The target is the cell wall assembly/cell proliferation coordinating protein, a KNR4-like protein from Ruminococcus.

Target sequence: MDIIDAIRKKYGGNIKLCSPLDDERYEQAKKIMPEELAELLRISNGILETMPHPKTGEIMDIYYIVDPFDDILSETERYHEVHGGEGVAFAGNGAGDSYVLKPDGRIFLMDYIDNDEEFCAESLSAFFE

Starting binder: MRPVRIVPIENEQGRPILFVRINKPEPTEEDIKEALKKAVEEHKLEEGDDSYFVRIIPKAIKRPNSGTPLYSVDEVLEILR

This is the structural model for those sequences.
Amino acid sequence: MDIIDAIRKKYGGNIKLCSPLDDERYEQAKKIMPEELAELLRISNGILETMPHPKTGEIMDIYYIVDPFDDILSETERYHEVHGGEGVAFAGNGAGDSYVLKPDGRIFLMDYIDNDEEFCAESLSAFFE
Amino acid sequence: MRPVRIVPIENEQGRPILFVRINKPEPTEEDIKEALKKAVEEHKLEEGDDSYFVRIIPKAIKRPNSGTPLYSVDEVLEILR
């Protein structure tokens, strides 16, 4: 099951795909993140969680499941300034924390309140299981 | 003092979602009520308000949560009764 199919399953189909990352930015992405994440952004530059509004049925955007490239850049910069380690902040929880993809493929949750980091998943695919 | 963080995020349709971060991995019912009370006070949430939704984020939530509830304002106020 590819990553997007796994995300779709995990969210019960309540996702929205975004425009693909353009070629110029894809070349930039490959330089700073693992290929698996860059390939994901090449298909969809950010992935949104959605839900139907309980009163109107209108589909609402909730928050990014996977951040778009420009947000990944700025959040990664913030992560490095605070933590000083390697990694790419590719997603958040809406409340100011960052999920960080390390060069070895593991994912950690960076807590900027306590300035600590906790293991989250062995890989990007495991993160979305 | 800062165990609670309230982050208003406006979605693409302009509807704000309040992410209520509780700096505790397993918040008690009391912790949740206290945090929601702060959100109600800070954002002046009142009965019948359908412009906000609220999501509670405990410390160290390990994955994006496909089942994390999104509460309406009326549901928040009901919790606080």
């Amino acid at each position: 099951m590819d990553i997007i199919d796994a995300i779709r399953k995990k969210y019960g189909g309540n996702i929205k795909l975004c425009s693909p990352l353009d070629d110029e930015r894809y070349e930039q992405a490959k330089k700073i993140m693992p290929e698996e994440l860059a390939e994901l952004l090449r298909i969809s530059n950010g992935i949104l969680e959605t839900m139907p509004h309980p009163k109107t049925g209108e589909i609402m955007d909730i928050y990014y499941i996977v951040d778009p490239f420009d947000d990944i850049l700025s959040e990664t910069e913030r992560y490095h300034e605070v933590h000083g380690g390697e990694g790419v902040a590719f997603a958040g929880n809406g409340a100011g924390d960052s999920y960080v993809l390390k060069p070895d493929g593991r994912i950690f949750l960076m807590d900027y309140i306590d300035n600590d980091e906790e293991f989250c998943a062995e890989s990007l695919s495991a993160f979305f299981e | 003092m800062r165990p609670v963080r309230i982050v208003p995020i406006e979605n693409e349709q302009g509807r704000p979602i309040l992410f209520v971060r509780i700096n505790k991995p397993e918040p008690t019912e009391e912790d949740i009520k206290e945090a929601l009370k702060k959100a109600v006070e800070e954002h002046k949430l009142e009965e019948g308000d359908d412009s906000y939704f609220v999501r509670i984020i405990p410390k160290a939530i390990k994955r994006p949560n496909s089942g994390t509830p999104l509460y309406s304002v009326d549901e928040v106020l009901e919790i606080l009764r």

Every structure and every binding outcome in this talk is computed by a model; none of it has been measured in an experiment.

### Trial 1: Arg63Lys

We begin with a single mutation, Arg63Lys, in a loop late in the binder. It ranks worse than the starting design, so the parent stays as it is.

In the parent, Arg63 lies against Phe127 of the target. Lys63 still does, and it keeps the positive charge. What lysine lacks is arginine's broad, flat charged group, which suits an aromatic neighbor, and that may be part of the cost. The rest of the interface shifts too: the binder's Arg5 gains a salt bridge with target Asp97, while Lys59 loses one with Asp116 and both Arg21 and Asn23 come away from Ile113. The local contact alone doesn't settle the matter.

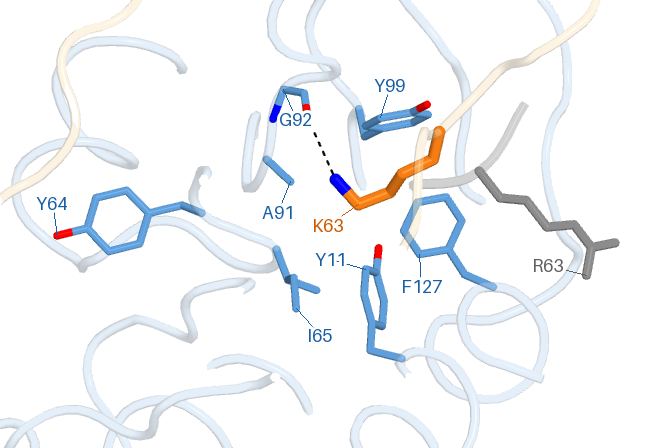
Arg63Lys in close-up, with the old side chain in gray, the new one in orange and target residues including Tyr99 and Phe127 in blue. Here and below, any dashes link polar atoms that lie close in one sampled model; the text follows the consensus of the predictions, so the two can differ.

### Trial 2: Val7Ser and Arg63Glu

Here two mutations arrive together: Val7Ser, in the binder's first strand, and Arg63Glu, in the late loop. The pair is predicted to diminish binding, and the parent is unchanged.

Val7 rests against target Ala95. Ser7 has no lasting contact with the target at all. At position 63 the charge flips, and the new glutamate leaves Phe127 and forms a salt bridge with Lys10. So one mutation loses a contact and the other exchanges one for another. Serine is smaller and more polar than valine, a likely handicap beside Ala95, but with both changes made at once we can't say which one costs more.

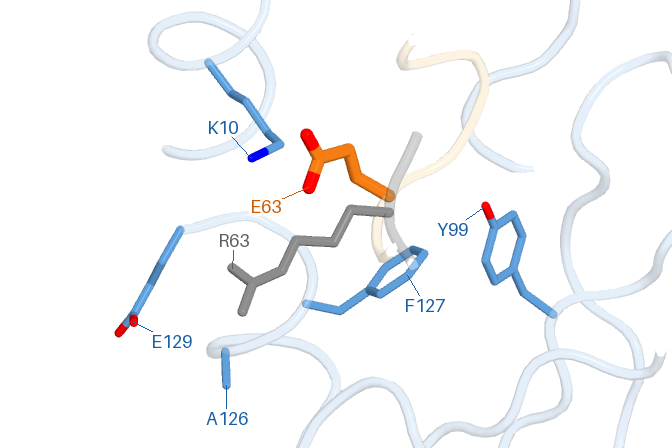
Arg63Glu in close-up, with target residues Lys10, Tyr99, Ala126 and Phe127 among those drawn.

### Trial 3: Lys62Tyr and Ser66Val

Lys62Tyr and Ser66Val both fall in the late loop. Together they are computed to be unfavorable, so we keep the same parent.

This one is instructive because Tyr62 looks productive. Lys62 has only slight contact with Tyr99 and Cys120 of the target; Tyr62 lies against Tyr99 and Leu109, and its backbone hydrogen-bonds to Tyr99. Val66 stays beside Lys10 and Tyr11, but the hydrogen bond from Ser66 to the backbone of Lys10 is gone, since valine's side chain can't form one. That loss may contribute. Farther away, Arg15 also gives up its salt bridge with Glu58, even as Arg5 gains salt bridges with Asp97 and Asp111. A busier local contact, then, need not mean a better predicted binder.

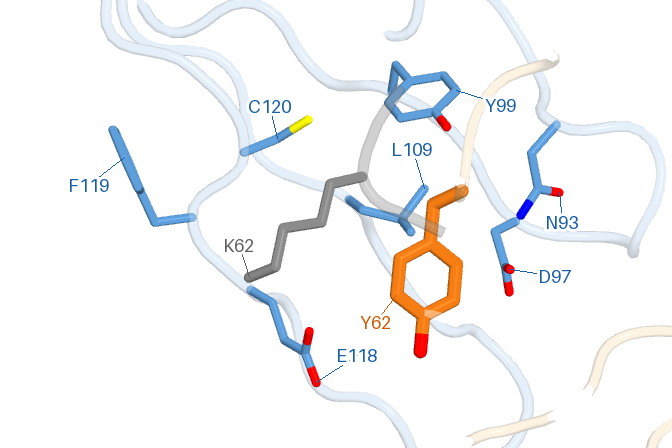
Lys62Tyr in close-up, with target residues Tyr99, Leu109, Glu118 and Cys120 among those drawn.

### Trial 4: Arg15Glu and Ser66Arg

Arg15Glu changes the binder's second strand, and Ser66Arg the late loop. Predicted affinity decreases with this pair, and the parent carries on unaltered.

Arg15 sits against target His53 and makes a salt bridge with Glu58. Glu15 keeps only light contact with His53 and Met60. A negative side chain facing Glu58 is a plausible problem: attraction has been swapped for likely repulsion. At position 66, arginine loses serine's hydrogen bond to the backbone of Lys10 and only grazes Lys10, Tyr11 and Gly12. Asp50 does pick up a salt bridge with Lys55, but this doesn't rescue the ranking. The two mutations remain unseparated.

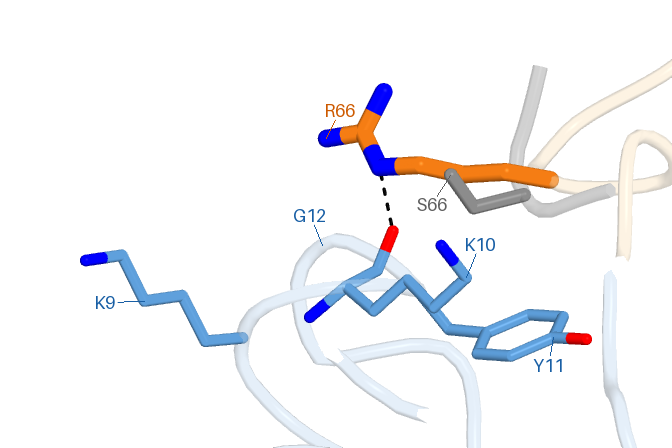
Ser66Arg in close-up, with target residues Lys9, Lys10, Tyr11 and Gly12.

### Trial 5: Arg21Pro

Now a single mutation in the second strand, Arg21Pro. It ranks far worse, a large drop, and the parent is retained.

In the parent, Arg21 does a lot of work. It forms salt bridges with Asp97 and Asp111 of the target and lies against Ala95 and Ile113. With proline there, the model can no longer place the binder on the target with any confidence, so there are no new contacts to read. Proline has no charge to offer the two aspartates, and it also fits poorly within a strand. Either could explain the drop, and this mutation can't tell them apart.

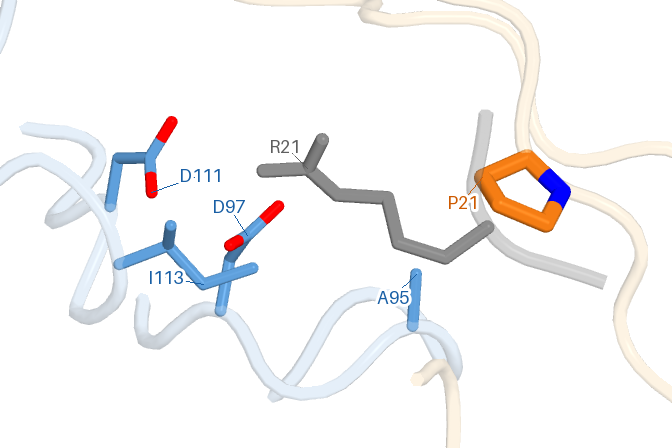
Arg21Pro in close-up, with target residues Ala95, Asp97, Asp111 and Ile113.

### Trial 6: Phe19His and Phe53Ile

Two aromatic residues change at once: Phe19His in the second strand and Phe53Ile in the third. The predicted binding is about level with the parent, so neither mutation is carried forward.

Phe19 lies against target Tyr63, Gly94 and Ala95. His19 keeps Tyr63 and Gly94, loses Ala95, and gains a hydrogen bond to the backbone of Gly94. Ile53 holds all three of Phe53's neighbors: His53, Pro54 and Met60. Because most of the local contacts survive, a small net effect is reasonable. Still, a neutral pair might hide one helpful and one harmful change.

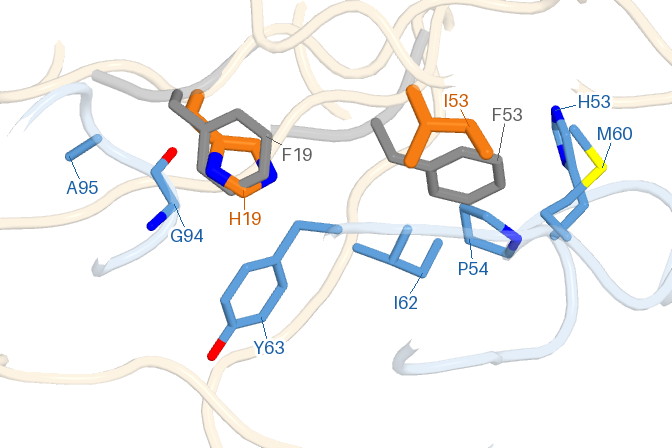
Phe19His and Phe53Ile in close-up, with target residues His53, Met60, Tyr63, Gly94 and Ala95 among those drawn.

### Trial 7: Arg15Tyr and Tyr52Ser

We return to position 15 with Arg15Tyr, paired with Tyr52Ser in the loop just before the third strand. This pair ranks better, and the design carrying both mutations becomes the new parent.

Arg15 had His53 beside it and a salt bridge with Glu58. Tyr15 stays against His53, adds Met60, and replaces the salt bridge with a hydrogen bond to Glu58. An aromatic side chain with a polar end plausibly suits this mix of neighbors. Residue 52 touches nothing on the target before or after. Nearby, though, Asp50 gains a salt bridge with Lys55 and a backbone hydrogen bond to His53. Either mutation might have helped there, so the credit belongs to the pair.

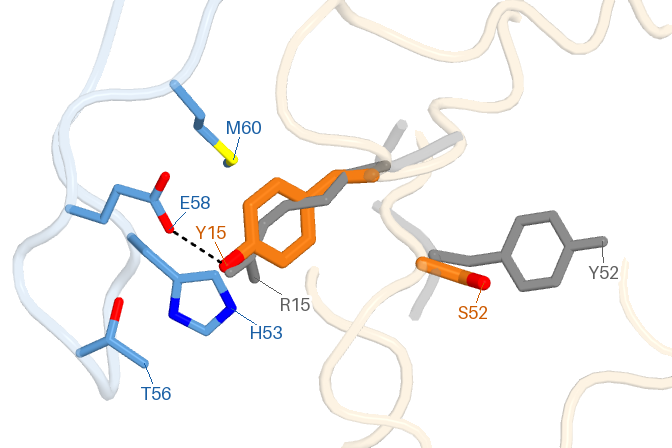
Arg15Tyr and Tyr52Ser in close-up, with target residues His53, Thr56, Glu58 and Met60.

### Trial 8: Arg63Lys and Ser66Lys

Arg63Lys comes back, now on the new parent and alongside Ser66Lys. The result is computed to be roughly neutral, and the parent stands.

In this parent Arg63 has only faint contact with Tyr99, Ala126 and Phe127. Lys63 forms a backbone hydrogen bond to Tyr99. Ser66 rests against Tyr11, whereas Lys66 moves over to Lys10. These are modest exchanges, which may be why so little changes overall. Note that Arg63Lys alone ranked worse on the earlier parent; here both the background and the partner mutation differ, so the two results don't contradict each other.

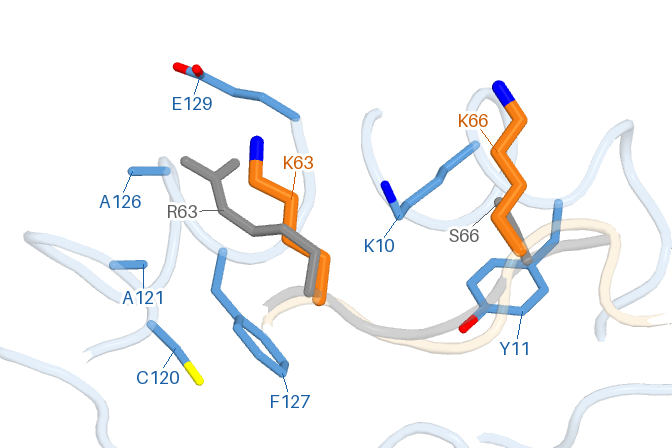
Arg63Lys and Ser66Lys in close-up, with target residues Lys10, Tyr11, Ala126 and Phe127 among those drawn.

### Trial 9: Arg55Leu and Lys62Arg

Arg55Leu sits in the third strand, Lys62Arg in the late loop. Together they are predicted to diminish binding severely, and we go back to the parent.

Arg55 makes a salt bridge with target Glu49. Leu55 makes no lasting contact. Losing a positive charge opposite a glutamate is the likeliest reason for harm. Arg62, meanwhile, gives up Cys120 but gains a backbone hydrogen bond to Tyr99, and its share of the result can't be isolated. Other contacts weaken as well: Ile9 leaves Tyr63, Arg21 leaves Ile113, and Asn23 loses its hydrogen bond to Asp114.

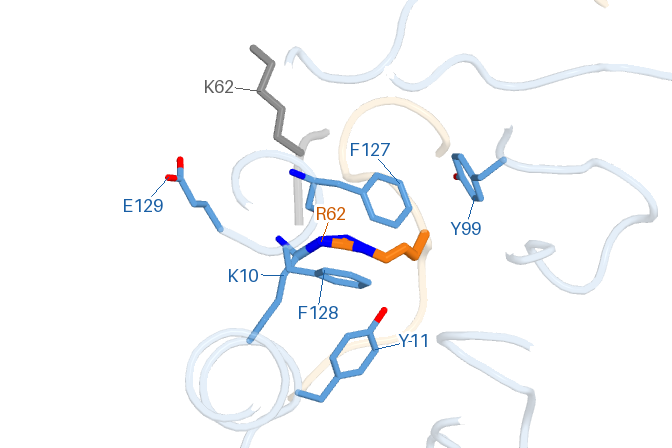
Lys62Arg in close-up, with the old binder laid onto the new pose and target residues Lys10, Tyr11, Tyr99 and Phe127 among those drawn.

### Trial 10: Pro3Met and Tyr15Pro

Pro3Met lies near the start of the chain, and Tyr15Pro replaces the tyrosine in the second strand. Predicted affinity hardly moves, so the parent is kept.

From the contacts, we might expect worse. Tyr15 touches His53 and Met60 and hydrogen-bonds to Glu58; Pro15 retains only Met60. Ile9 also leaves Gly94, and Asn11 loses its hydrogen bond to the backbone of Asp61. Residue 3 has no steady contact in either version. The contacts don't explain why the ranking holds. What we can take from this is caution: Tyr15's visible contacts may matter less than they appear to.

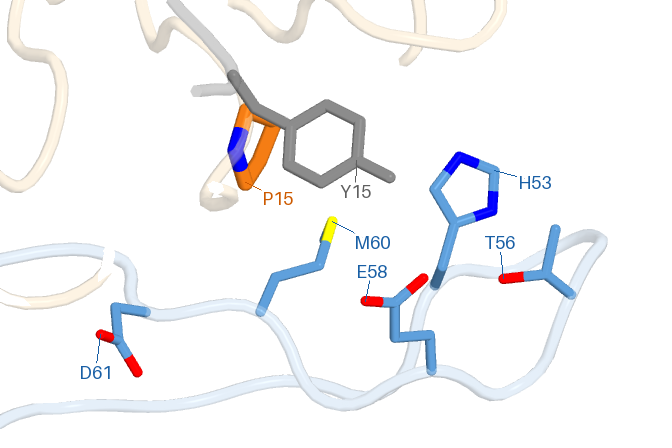
Tyr15Pro in close-up, with target residues His53, Glu58, Met60 and Asp61 among those drawn.

### Trial 11: Gln13Ser and Arg63Gln

Next come Gln13Ser, in the turn between the first two strands, and Arg63Gln, in the late loop. The double mutant ranks worse than the parent, which remains in place.

Gln13 lies against target Glu58 and Met60, and its side chain hydrogen-bonds to the backbone of Asp61. Ser13 stays near Asp61 through a hydrogen bond between the two backbones, but loses Glu58 and Met60. The shorter side chain probably reaches less of the target. Gln63 actually gains hydrogen bonds, to Lys10 and, through its own backbone, to Tyr99. At the far edge, Arg5 and Val7 both lose their contacts with Ala95. We can't divide the blame between the two mutations.

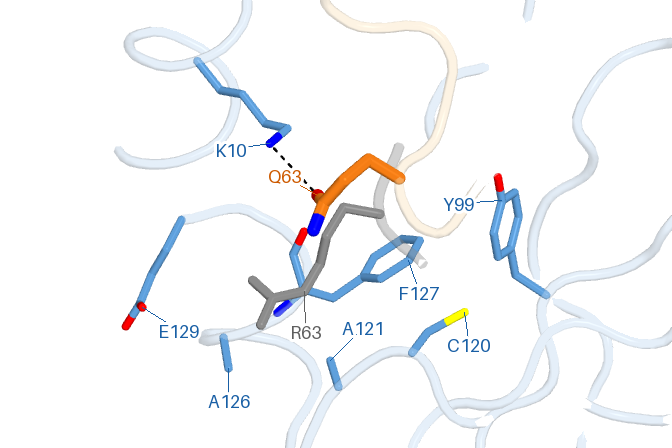
Arg63Gln in close-up, with target residues Lys10, Tyr99, Ala126 and Phe127 among those drawn.

### Trial 12: Ile61Gln

Ile61Gln is a single mutation in the late loop. It is predicted to boost binding, and it joins Tyr15 and Ser52 in the new parent.

Ile61 has only slight contact with target Leu109. With glutamine there, the backbone of residue 61 forms a hydrogen bond to Tyr99. The glutamine side chain itself shows no steady contact, so the gain may come from how this stretch of loop settles against Tyr99. Since nothing else changes, the predicted improvement belongs to this mutation.

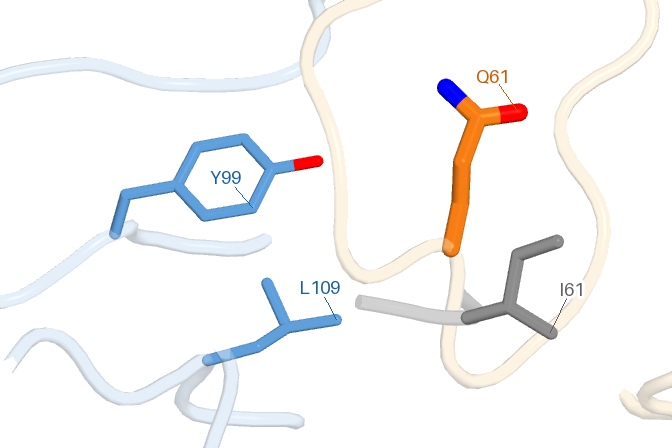
Ile61Gln in close-up, with target residues Tyr99 and Leu109.

### Trial 13: Ala60Asn and Gln61Leu

Ala60Asn and Gln61Leu are neighbors in that same loop. Their combined effect is computed to be close to zero, and the parent is left alone.

Ala60 only skims Leu109 and Glu118; Asn60 sits more firmly against Glu118. Leu61 has a greasy side chain where glutamine was polar, yet the backbone hydrogen bond to Tyr99 persists. That shared bond may be why the ranking holds, though Asn60 could also be compensating for a loss at 61.

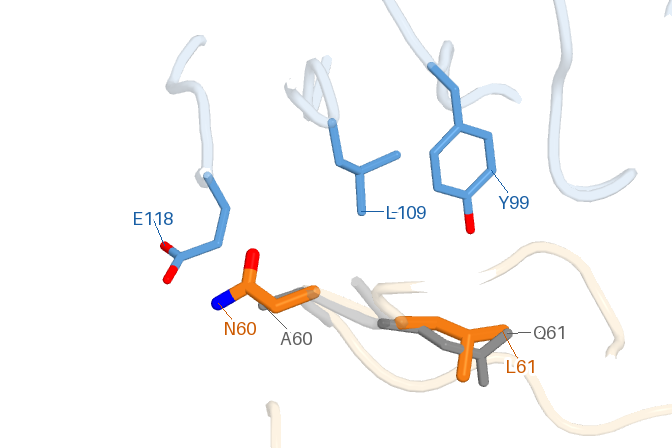
Gln61Leu and Ala60Asn in close-up, with target residues Tyr99, Leu109 and Glu118.

### Trial 14: Gln13His

Back to the turn, this time with one mutation, Gln13His. It is computed to be unfavorable, and Gln13 stays in the parent.

Gln13 touches Met60 and Asp61, with its side chain hydrogen-bonded to the backbone of Asp61. His13 remains beside Asp61 and gains a backbone-to-backbone hydrogen bond, but loses Met60 and the side-chain hydrogen bond. Glutamine's longer, flexible side chain may simply suit this spot better. The first strand loosens too: Val7 leaves Ala95, Ile9 trades Gly94 for Leu48 and Asp61, and Asn11 loses its hydrogen bond to the backbone of Asp61.

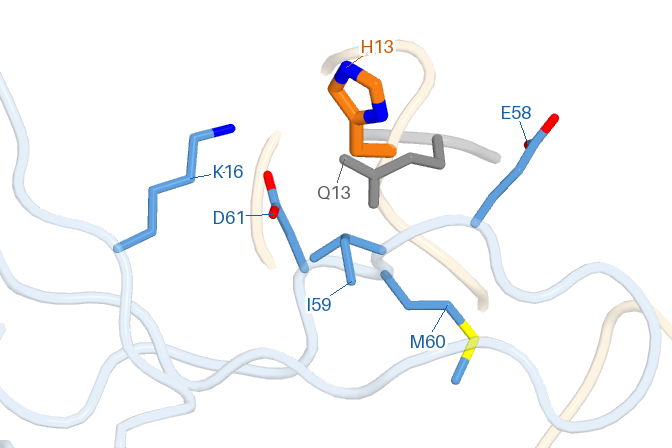
Gln13His in close-up, with target residues Lys16, Glu58, Met60 and Asp61 among those drawn.

### Trial 15: Ile9Asn

In the middle of the first strand we try Ile9Asn alone. Predicted affinity decreases, and the parent keeps its isoleucine.

Ile9 rests against Tyr63 and Gly94 of the target. Asn9 loses both and forms a hydrogen bond to the backbone of Ile62 instead. One polar contact apparently doesn't repay the lost hydrophobic one, which fits a site lined by an aromatic ring.

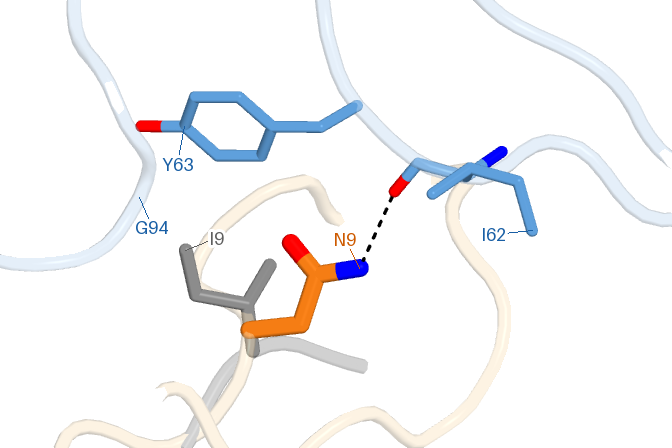
Ile9Asn in close-up, with target residues Ile62, Tyr63 and Gly94.

### Trial 16: Arg55Lys and Gln61Asp

Arg55Lys is in the third strand and Gln61Asp in the late loop. The pair ranks worse, so neither is adopted.

Lysine keeps the positive charge at 55, but the salt bridge with Glu49 still disappears, and Lys55 finds no steady partner. Arginine's longer reach may be what this position needs. Asp61 retains the backbone hydrogen bond to Tyr99, so that bond alone doesn't protect the ranking. Arg63 also comes away from Phe127, while the backbone of Pro64 gains a hydrogen bond to Tyr11. Asp61 may share responsibility.

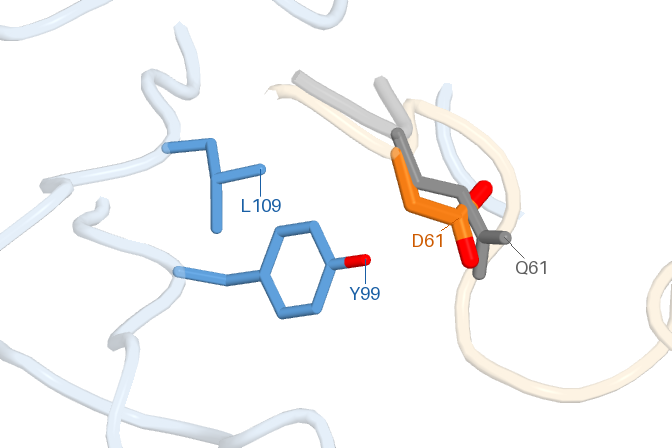
Gln61Asp in close-up, with target residues Tyr99 and Leu109.

### Trial 17: Asn23His

Asn23His is a lone mutation in the loop after the second strand. It is predicted to diminish binding, and Asn23 is retained.

Asn23 hydrogen-bonds to target Asp114. His23 keeps that bond and also lies against Ile113. On paper that is a gain, so the contacts don't explain the poorer ranking, and we should leave it unexplained.

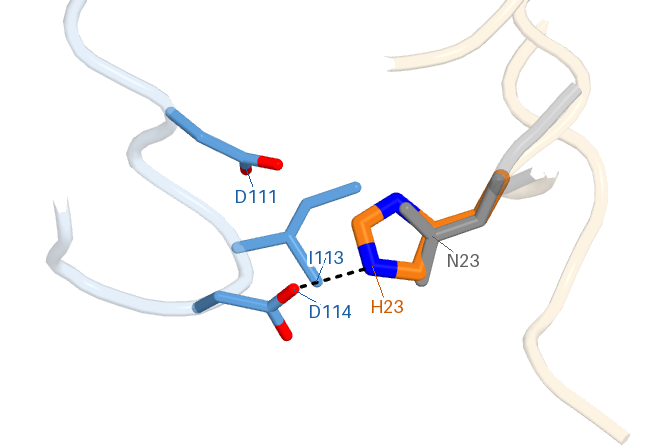
Asn23His in close-up, with target residues Asp111, Ile113 and Asp114.

### Trial 18: Phe19Tyr and Ala60Glu

Phe19Tyr, in the second strand, is paired with Ala60Glu, in the late loop. This combination ranks far worse, and the parent stands.

Phe19 touches Tyr63, Gly94 and Ala95; Tyr19 holds on to Gly94 only. Ala60 has light contact with Leu109 and Glu118, while Glu60 has no steady contact. Bringing a negative charge near Glu118 is a likely liability. Ile9 also leaves Gly94, and Asn11 and Gln13 each lose a contact. How much of the large drop comes from either mutation is unknown.

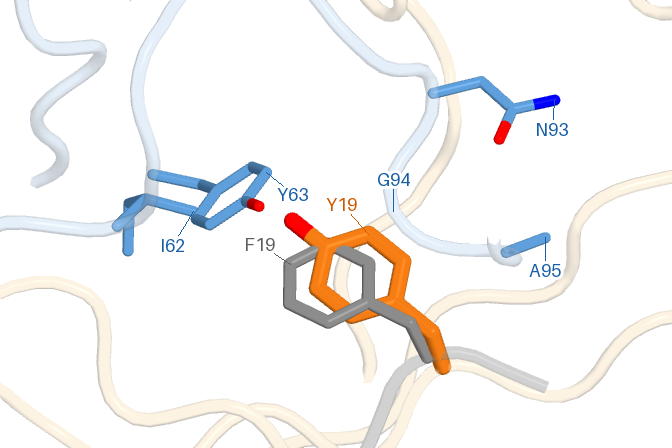
Phe19Tyr in close-up, with target residues Ile62, Tyr63, Gly94 and Ala95 among those drawn.

### The best design

The best-ranked design is the parent from trial 12, which carries Arg15Tyr, Tyr52Ser and Ile61Gln. It is predicted to bind far better than the starting design.

Final binder: MRPVRIVPIENEQGYPILFVRINKPEPTEEDIKEALKKAVEEHKLEEGDDSSFVRIIPKAQKRPNSGTPLYSVDEVLEILR

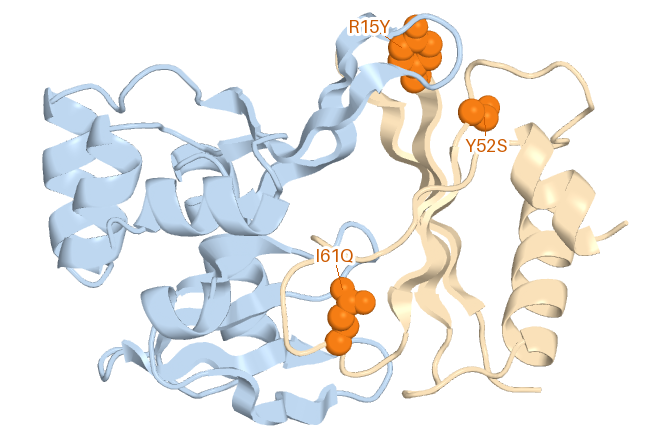
The whole final complex, with the target in pale blue, the binder in pale orange and the side chains that differ from the start as orange spheres.

### What this target wants from a binder

The predictions favor a hydrophobic center with well-placed charge around it. At position 9, facing Tyr63 and Gly94, they favor isoleucine over asparagine. Val7 beside Ala95 looks worth keeping, though serine was tried only in company. Phe19 also serves this center: histidine was tolerated alongside Phe53Ile, while tyrosine appeared in a pair that fell sharply.

Around that center, the target's acidic residues call for positive side chains. Arg21 meets Asp97 and Asp111, and proline there is strongly disfavored. Arg55 meets Glu49; both replacements lost that salt bridge and ranked worse, though each had a partner mutation.

At the turn, the predictions favor Gln13, which reaches Met60 and the backbone of Asp61. Histidine alone ranked worse, as did serine in a pair. At position 15, near His53, Glu58 and Met60, tyrosine came with an improvement and glutamate with a loss. Proline held level, so tyrosine may not be essential.

In the late loop, Gln61 is the clearest gain, accompanied by a backbone hydrogen bond to Tyr99. Leucine may serve too. Arg63 is best left alone by default, since no replacement improved the ranking, and the same goes for Ser66. Asn23, near Asp114, is also favored over histidine, for reasons the contacts don't show.

What to avoid, then, is negative charge near Glu58 or Glu118, a polar side chain in place of Ile9, and proline at position 21. And don't judge a mutation by new contacts alone: several that gained them still ranked worse.